Engineer: The target is ribonuclease M5 from Breznakia: MLKIKEIIVVEGKHDTAKLKQYFDVDTIETNGYNLSKQTIRQIQQANTTRGVILFLDPDHVGERIRRVINEQIPNLKNAFIEKSKSRTSKKVGIEHANEKDLLDALEHVVSFTQTDTTTLSMEQFLSLGLQGQSDSAARRQTIANAFHLGKCNAKTLYKRINMVGLTYTQVAEIIEDTHG

The starting binder is: SEAEKMGLEEDEEQFYDEIMKIFYRAKTEEEARSILRWILKQVSGSKRYQAIARAAFQDFLPILKERQALRAQ

Backbone model:
Amino acid sequence: MLKIKEIIVVEGKHDTAKLKQYFDVDTIETNGYNLSKQTIRQIQQANTTRGVILFLDPDHVGERIRRVINEQIPNLKNAFIEKSKSRTSKKVGIEHANEKDLLDALEHVVSFTQTDTTTLSMEQFLSLGLQGQSDSAARRQTIANAFHLGKCNAKTLYKRINMVGLTYTQVAEIIEDTHG
Amino acid sequence: SEAEKMGLEEDEEQFYDEIMKIFYRAKTEEEARSILRWILKQVSGSKRYQAIARAAFQDFLPILKERQALRAQ
Repeated sequence: MLKIKEIIVVEGKHDTAKLKQYFDVDTIETNGYNLSKQTIRQIQQANTTRGVILFLDPDHVGERIRRVINEQIPNLKNAFIEKSKSRTSKKVGIEHANEKDLLDALEHVVSFTQTDTTTLSMEQFLSLGLQGQSDSAARRQTIANAFHLGKCNAKTLYKRINMVGLTYTQVAEIIEDTHG
Repeated sequence: SEAEKMGLEEDEEQFYDEIMKIFYRAKTEEEARSILRWILKQVSGSKRYQAIARAAFQDFLPILKERQALRAQ
């Protein structure tokens, strides 16, 4: 069974149970989007010792929790899974994902920082057709998938590109290969 | 402002704020109009974003004229 060094932050006990089915892992559970100060301190402490991976449900609640935590604690690792790989006909969540998709998400860990250093300008973002064109949503999906940035609208994609430090050249190459 | 009248959503507010930074580089009205034409081309697939770009241009013009008047003194 694969042992994971980092503490994984998940939404609840069913997510923990799912991960422990396939991995030797320790978790911190947020238990919804009303995060306590105690939970935030636990995450801070875990990050100073073992490191932390945020691995939250690919829905509006999970993305809000992720944003709140990243705003308060710098340099956390973030893992993402596509909604299509984490749902049944009635439910959405990491607890519904298979082992392969969980492993793929965790191997593609992305760190976010609090420092806003622009590596892709708004001019460049627009010139790549990522906002304001009829196919902009398809182009955004392509970039989000290629760099494992999760569910992104234009605002979120622009921010995450710059948080990760992706350059015009890196993004342009992917756009040219797919939408050329 | 013209933009306030449009009731912008979060991603539209971000777009407006970022293109205003681009307009702020313009030193003349001709430069500002060139910037507007370029932006309108980049967002040609959305009447909404084109309207926001035009509103941003209109919001910028008084700022530019004030800056030009100050430099003329």

Analyst: All structures and binding changes here are computed predictions, not observations.

Engineer: The first step changes the binder's W to L at position 38 and S to L at position 46. Keep, cut, or indifferent?

Analyst: Cut; predicted binding worsens sharply. W38 rests against the target's E123 and L126, while loop residue S46 pairs backbones with the target's G132. The variant has no reliable pose, and neither mutation can be singled out.

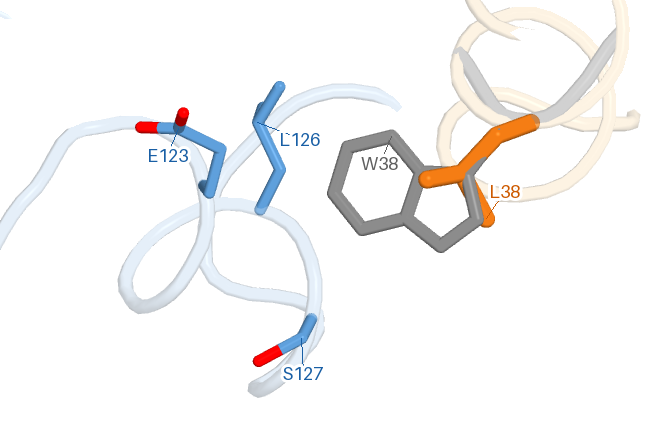
W to L at position 38, overlaid near target E123, L126 and S127, with the old side chain gray, the new orange and the target blue. Dashes in these pictures mark polar contacts in a single prediction; the text counts only contacts that most of the models share.

Engineer: True or false: D to S at position 11 would outperform the reference, still our starting design.

Analyst: False, it is predicted to underperform badly. D11, in helix 2, lies against the target's K155; serine only grazes that area. Losing a negative charge beside lysine may be the cost.

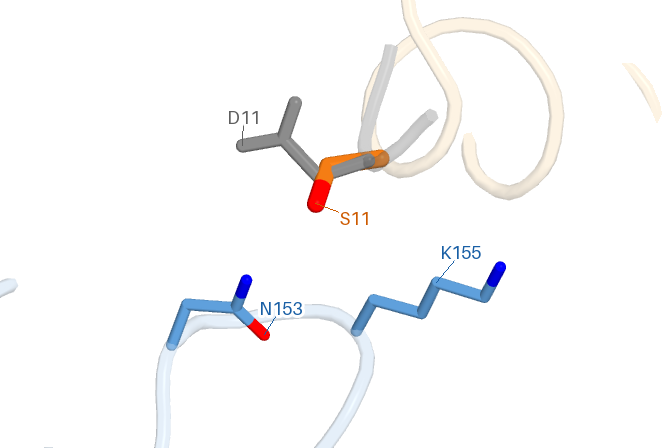
D to S at position 11, with target N153 and K155.

Engineer: Is F to I at position 15 tolerated without loss of affinity?

Analyst: No, predicted affinity plunges. F15 sits against the target's L126 and Q131, and with isoleucine no dependable pose emerges. A branched side chain probably cannot replace that flat ring.

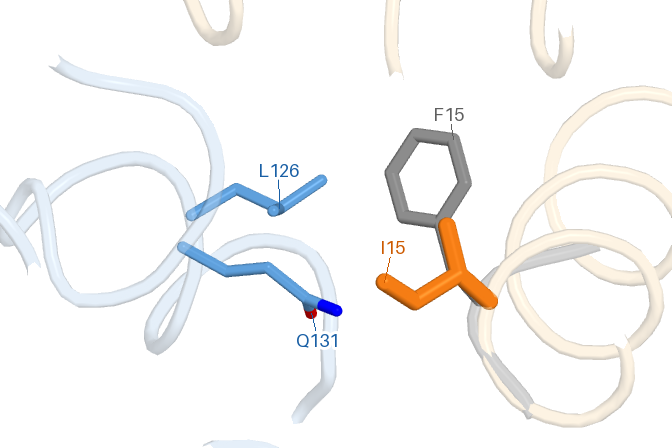
F to I at position 15, overlaid near target L126 and Q131.

Engineer: Give me a call on F to Y at position 15, E to Q at 18 and R to F at 25.

Analyst: Cut; modelled binding is far worse, with placement uncertain. These helix 2 mutations add a hydroxyl to F15, neutralize E18 beside the target's M122 and Y158, and remove R25's salt bridge to E123. Any could contribute.

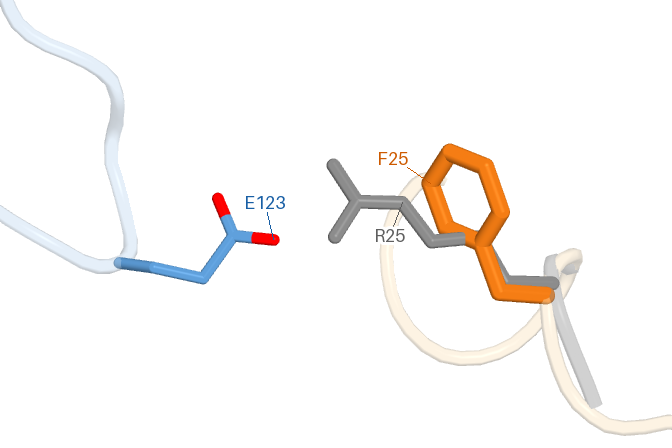
R to F at position 25, overlaid near target E123.

Engineer: True or false: E to D at position 10, Q to N at 42 and Q to E at 58 together beat the reference.

Analyst: True, as predicted, so this becomes the reference. Though shorter, D10 keeps the salt bridge to the target's K155, and N42 keeps its L126 contact and backbone hydrogen bond to Q133. Position 58 has no steady target contact, and binder K41 loses its bond to Q133. The contacts don't explain the gain.

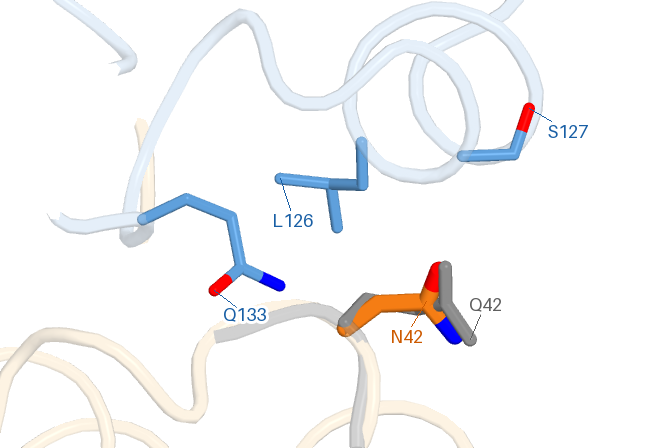
Q to N at position 42, with target L126, S127 and Q133.

Engineer: Are D to E at position 11 and V to T at 43 tolerated?

Analyst: Yes, and predicted affinity even improves; both carry forward. E11 retains a backbone bond to the target's Q131, and now reaches N153 and A154, hydrogen-bonding to the latter's backbone. T43 touches G132 as valine does, and binder W38 picks up S127. The extra reach may help, though neither mutation is isolated.

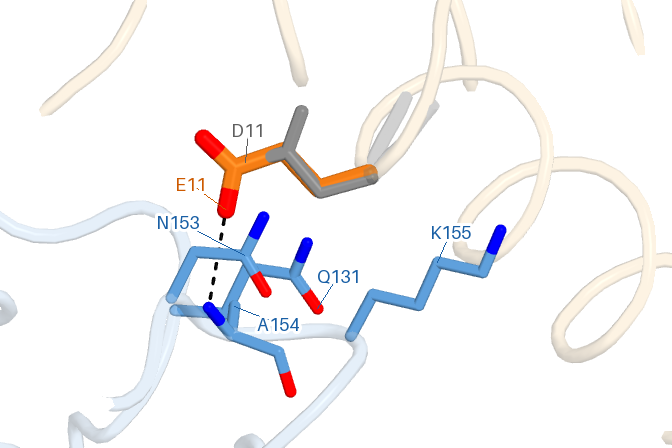
D to E at position 11, with target Q131, N153, A154 and K155.

Engineer: Keep or cut Q to E at position 14 with E to M at 18?

Analyst: Cut; computed binding drops steeply. Position 14 trades the target's K155 for bonds to Q131 and N153, and M18 adds F125 and Q131 to its contacts. But binder D10 loses N153 and K155, and E11 loses its A154 bond while gaining R140. A third nearby acid may disrupt that network.

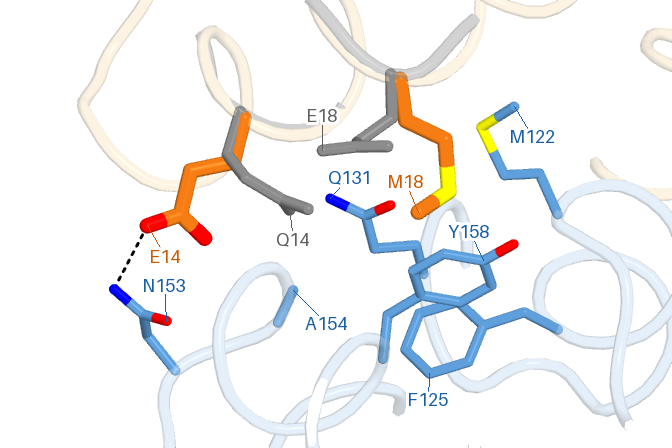
Q to E at position 14 and E to M at 18, overlaid near target M122, F125, Q131, N153, A154 and Y158.

Engineer: True or false: E to F at position 11 outperforms the reference.

Analyst: False, it is expected to fall far behind, with no trustworthy pose. A phenyl ring cannot accept E11's hydrogen bond from the target's A154 backbone. Taken with serine, this suggests the site wants a carboxylate.

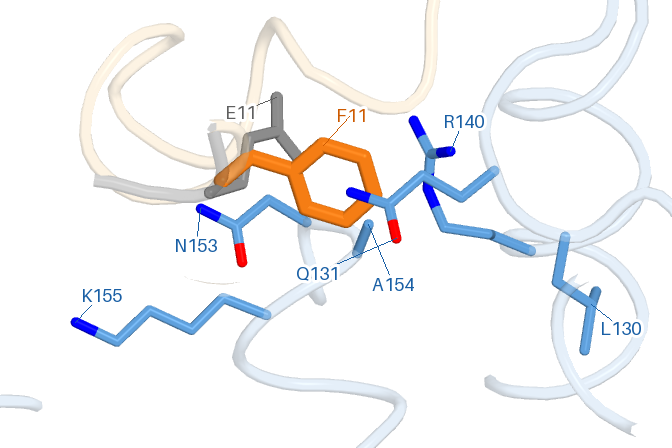
E to F at position 11, overlaid near target Q131, R140, N153, A154 and K155.

Engineer: Does affinity survive E to I at position 11, F to W at 15 and R to K at 25?

Analyst: No, the predicted loss is large and the pose unresolved. Lysine could still pair with the target's E123, but isoleucine removes the acid near A154, and tryptophan may crowd L126 and Q131. Their effects can't be separated.

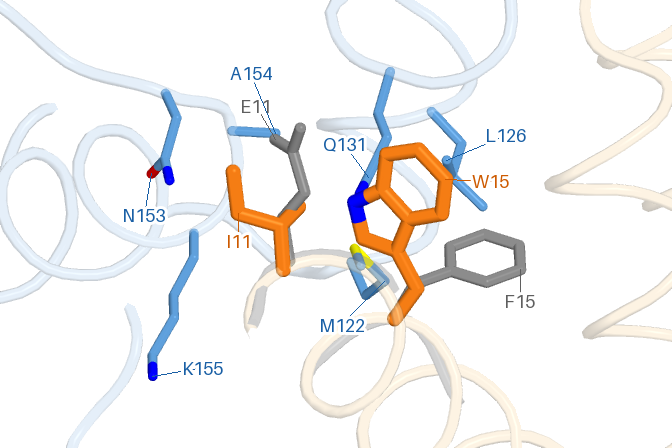
E to I at position 11 and F to W at 15, overlaid near target L126, Q131, N153 and A154.

Engineer: Your call on F to S at position 15, E to Q at 18 and S to R at 46?

Analyst: Cut; predicted binding is much weaker, without a settled pose. Serine removes the ring covering the target's L126, glutamine drops a charge near Y158, and arginine adds bulk beside G132. Losing the ring might suffice.

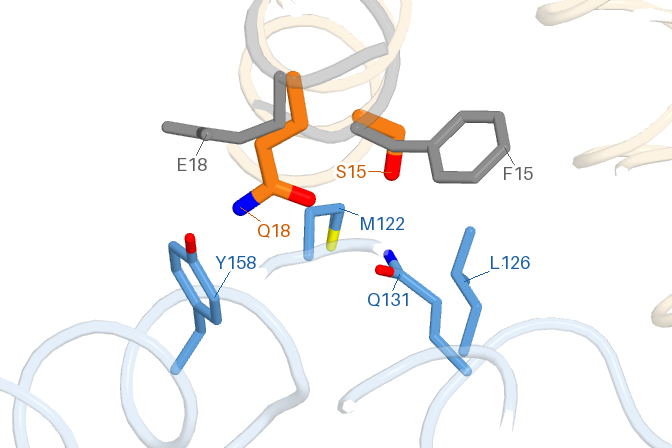
F to S at position 15 and E to Q at 18, overlaid near target M122, L126, Q131 and Y158.

Engineer: True or false: E to I at position 18 alone beats the reference.

Analyst: False, it trails far behind in the predictions and has no clear placement. E18 lies against the target's M122 and Y158, which might seem to invite a hydrophobic residue. Glutamate's charge and flexibility may matter, but its contacts don't establish why.

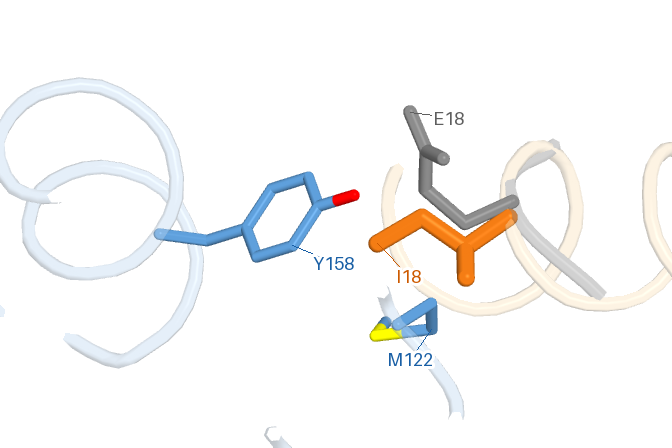
E to I at position 18, overlaid near target M122 and Y158.

Engineer: Are I to M at position 19, S to P at 46 and Y to F at 49 tolerated?

Analyst: No, modelled affinity falls heavily. Position 19 goes from brushing the target's L126 to contacting M122. Proline, lacking an amide hydrogen, loses the backbone bond to G132, though binder S44 gains one. F49, in helix 4, still packs but loses tyrosine's bond to Q131. Binder D10 also releases N153 and K155. The lost polar contacts plausibly outweigh the gains.

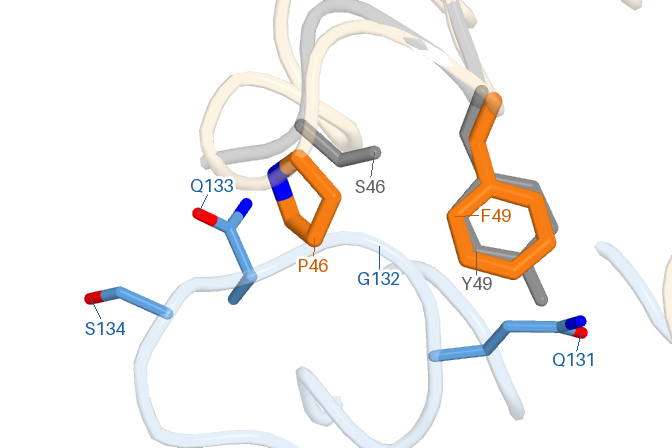
S to P at position 46 and Y to F at 49, with target Q131, G132, Q133 and S134.

Engineer: Keep, cut, or indifferent on Q to F at position 14?

Analyst: Keep; predicted binding improves, giving a new reference. Glutamine touches only the target's K155, whereas the ring spans M122, Q131, K155 and Y158, although binder E18 loses Y158. Phenylalanine probably buries more nonpolar surface without adding charge.

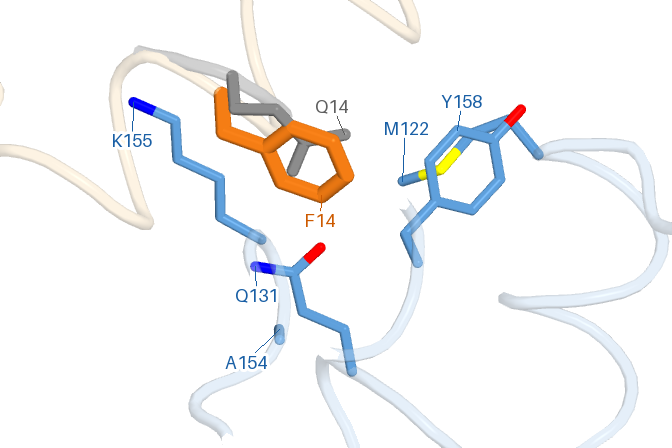
Q to F at position 14, with target M122, Q131, A154, K155 and Y158.

Engineer: True or false: T to E at position 43 with Y to F at 49 outperforms it.

Analyst: False, it is computed to be far worse. E43 loses touch with the target's G132, and F49 again lacks the Q131 bond. Binder F14 shifts from Q131 toward K159, and F15 from L126 toward M122 and F125. Tyrosine's hydroxyl may hold the alignment, but it is never removed alone.

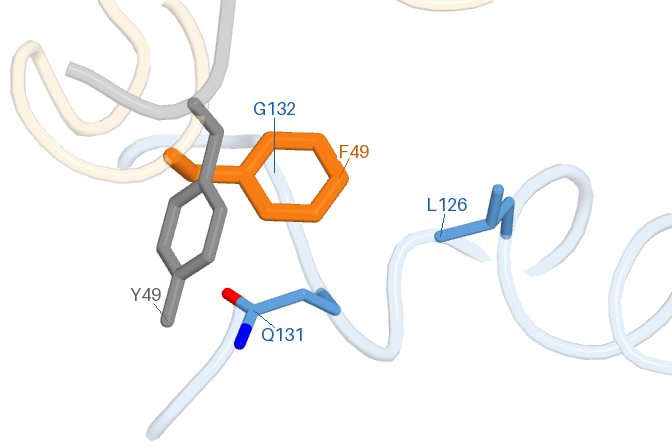
Y to F at position 49, with target L126, Q131 and G132.

Engineer: Can the binder tolerate F to N at position 15, I to Y at 22 and S to L at 46?

Analyst: No, expected affinity drops greatly, and no convincing pose remains. The ring against the target's L126 goes, while larger side chains replace I22 beside M122 and E123, and S46 beside G132. Lost packing and crowding are both possible.

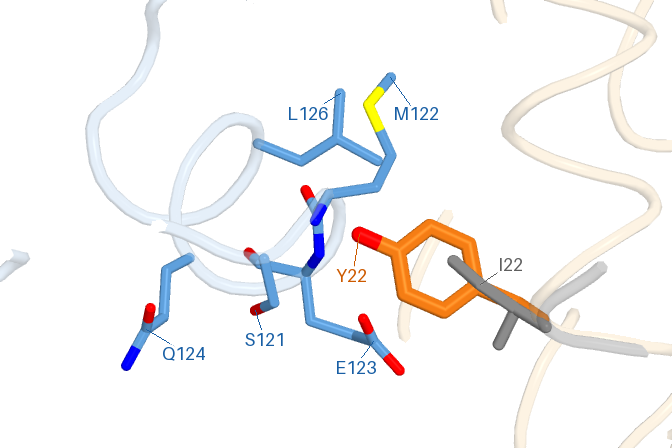
I to Y at position 22, overlaid near target M122, E123 and L126.

Engineer: What's the call on D to E at position 10 with E to D at 11?

Analyst: Keep; predicted binding improves. Both restore starting residues, now alongside F14. E10 retains its bonds to the target's N153 and K155 and adds packing on K155. D11 gives up a salt bridge to R140 but adds hydrogen bonds to N153 and the K155 backbone, while F14 gains A154. The best acid length seems to depend on its neighbours.

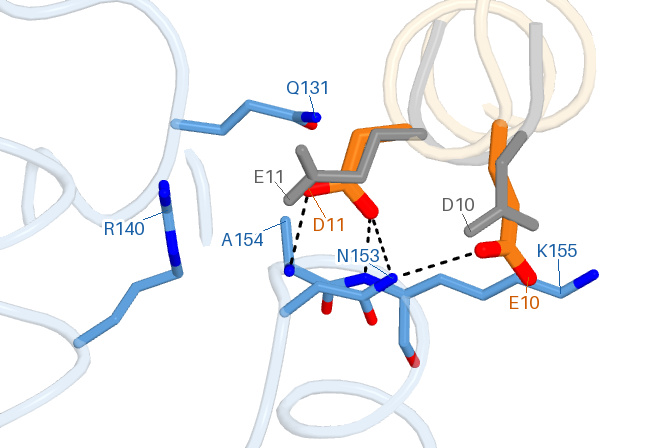
D to E at position 10 and E to D at 11, with target Q131, R140, N153, A154 and K155.

Engineer: Which design is best overall?

Analyst: That one, predicted to bind far better than the start, with a confident interface. It carries Q to F at 14, Q to N at 42, V to T at 43 and Q to E at 58: SEAEKMGLEEDEEFFYDEIMKIFYRAKTEEEARSILRWILKNTSGSKRYQAIARAAFEDFLPILKERQALRAQ

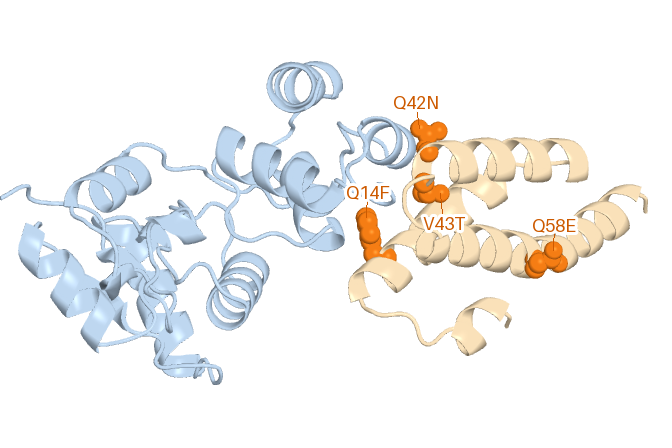
The final complex, target pale blue and binder pale orange, with side chains that differ from the start as orange spheres.

Engineer: What does this target want from a binder?

Analyst: The predictions favor acids at binder positions 10 and 11, facing the target's N153 to K155, and phenylalanines at 14 and 15, covering M122, L126, Q131 and Y158. They also favor keeping E18. Support for I22, R25 and W38 around the target's E123, and for Y49's hydroxyl at Q131, comes only from contacts and combined mutations. So does support for small residues at 43 and 46, in the stretch that hydrogen-bonds to the target's G132 and Q133, largely through backbone.

The designs predicted to bind best avoid removing the acid at 11, replacing F15, putting a hydrophobic residue at 18, and placing bulk or proline at 46.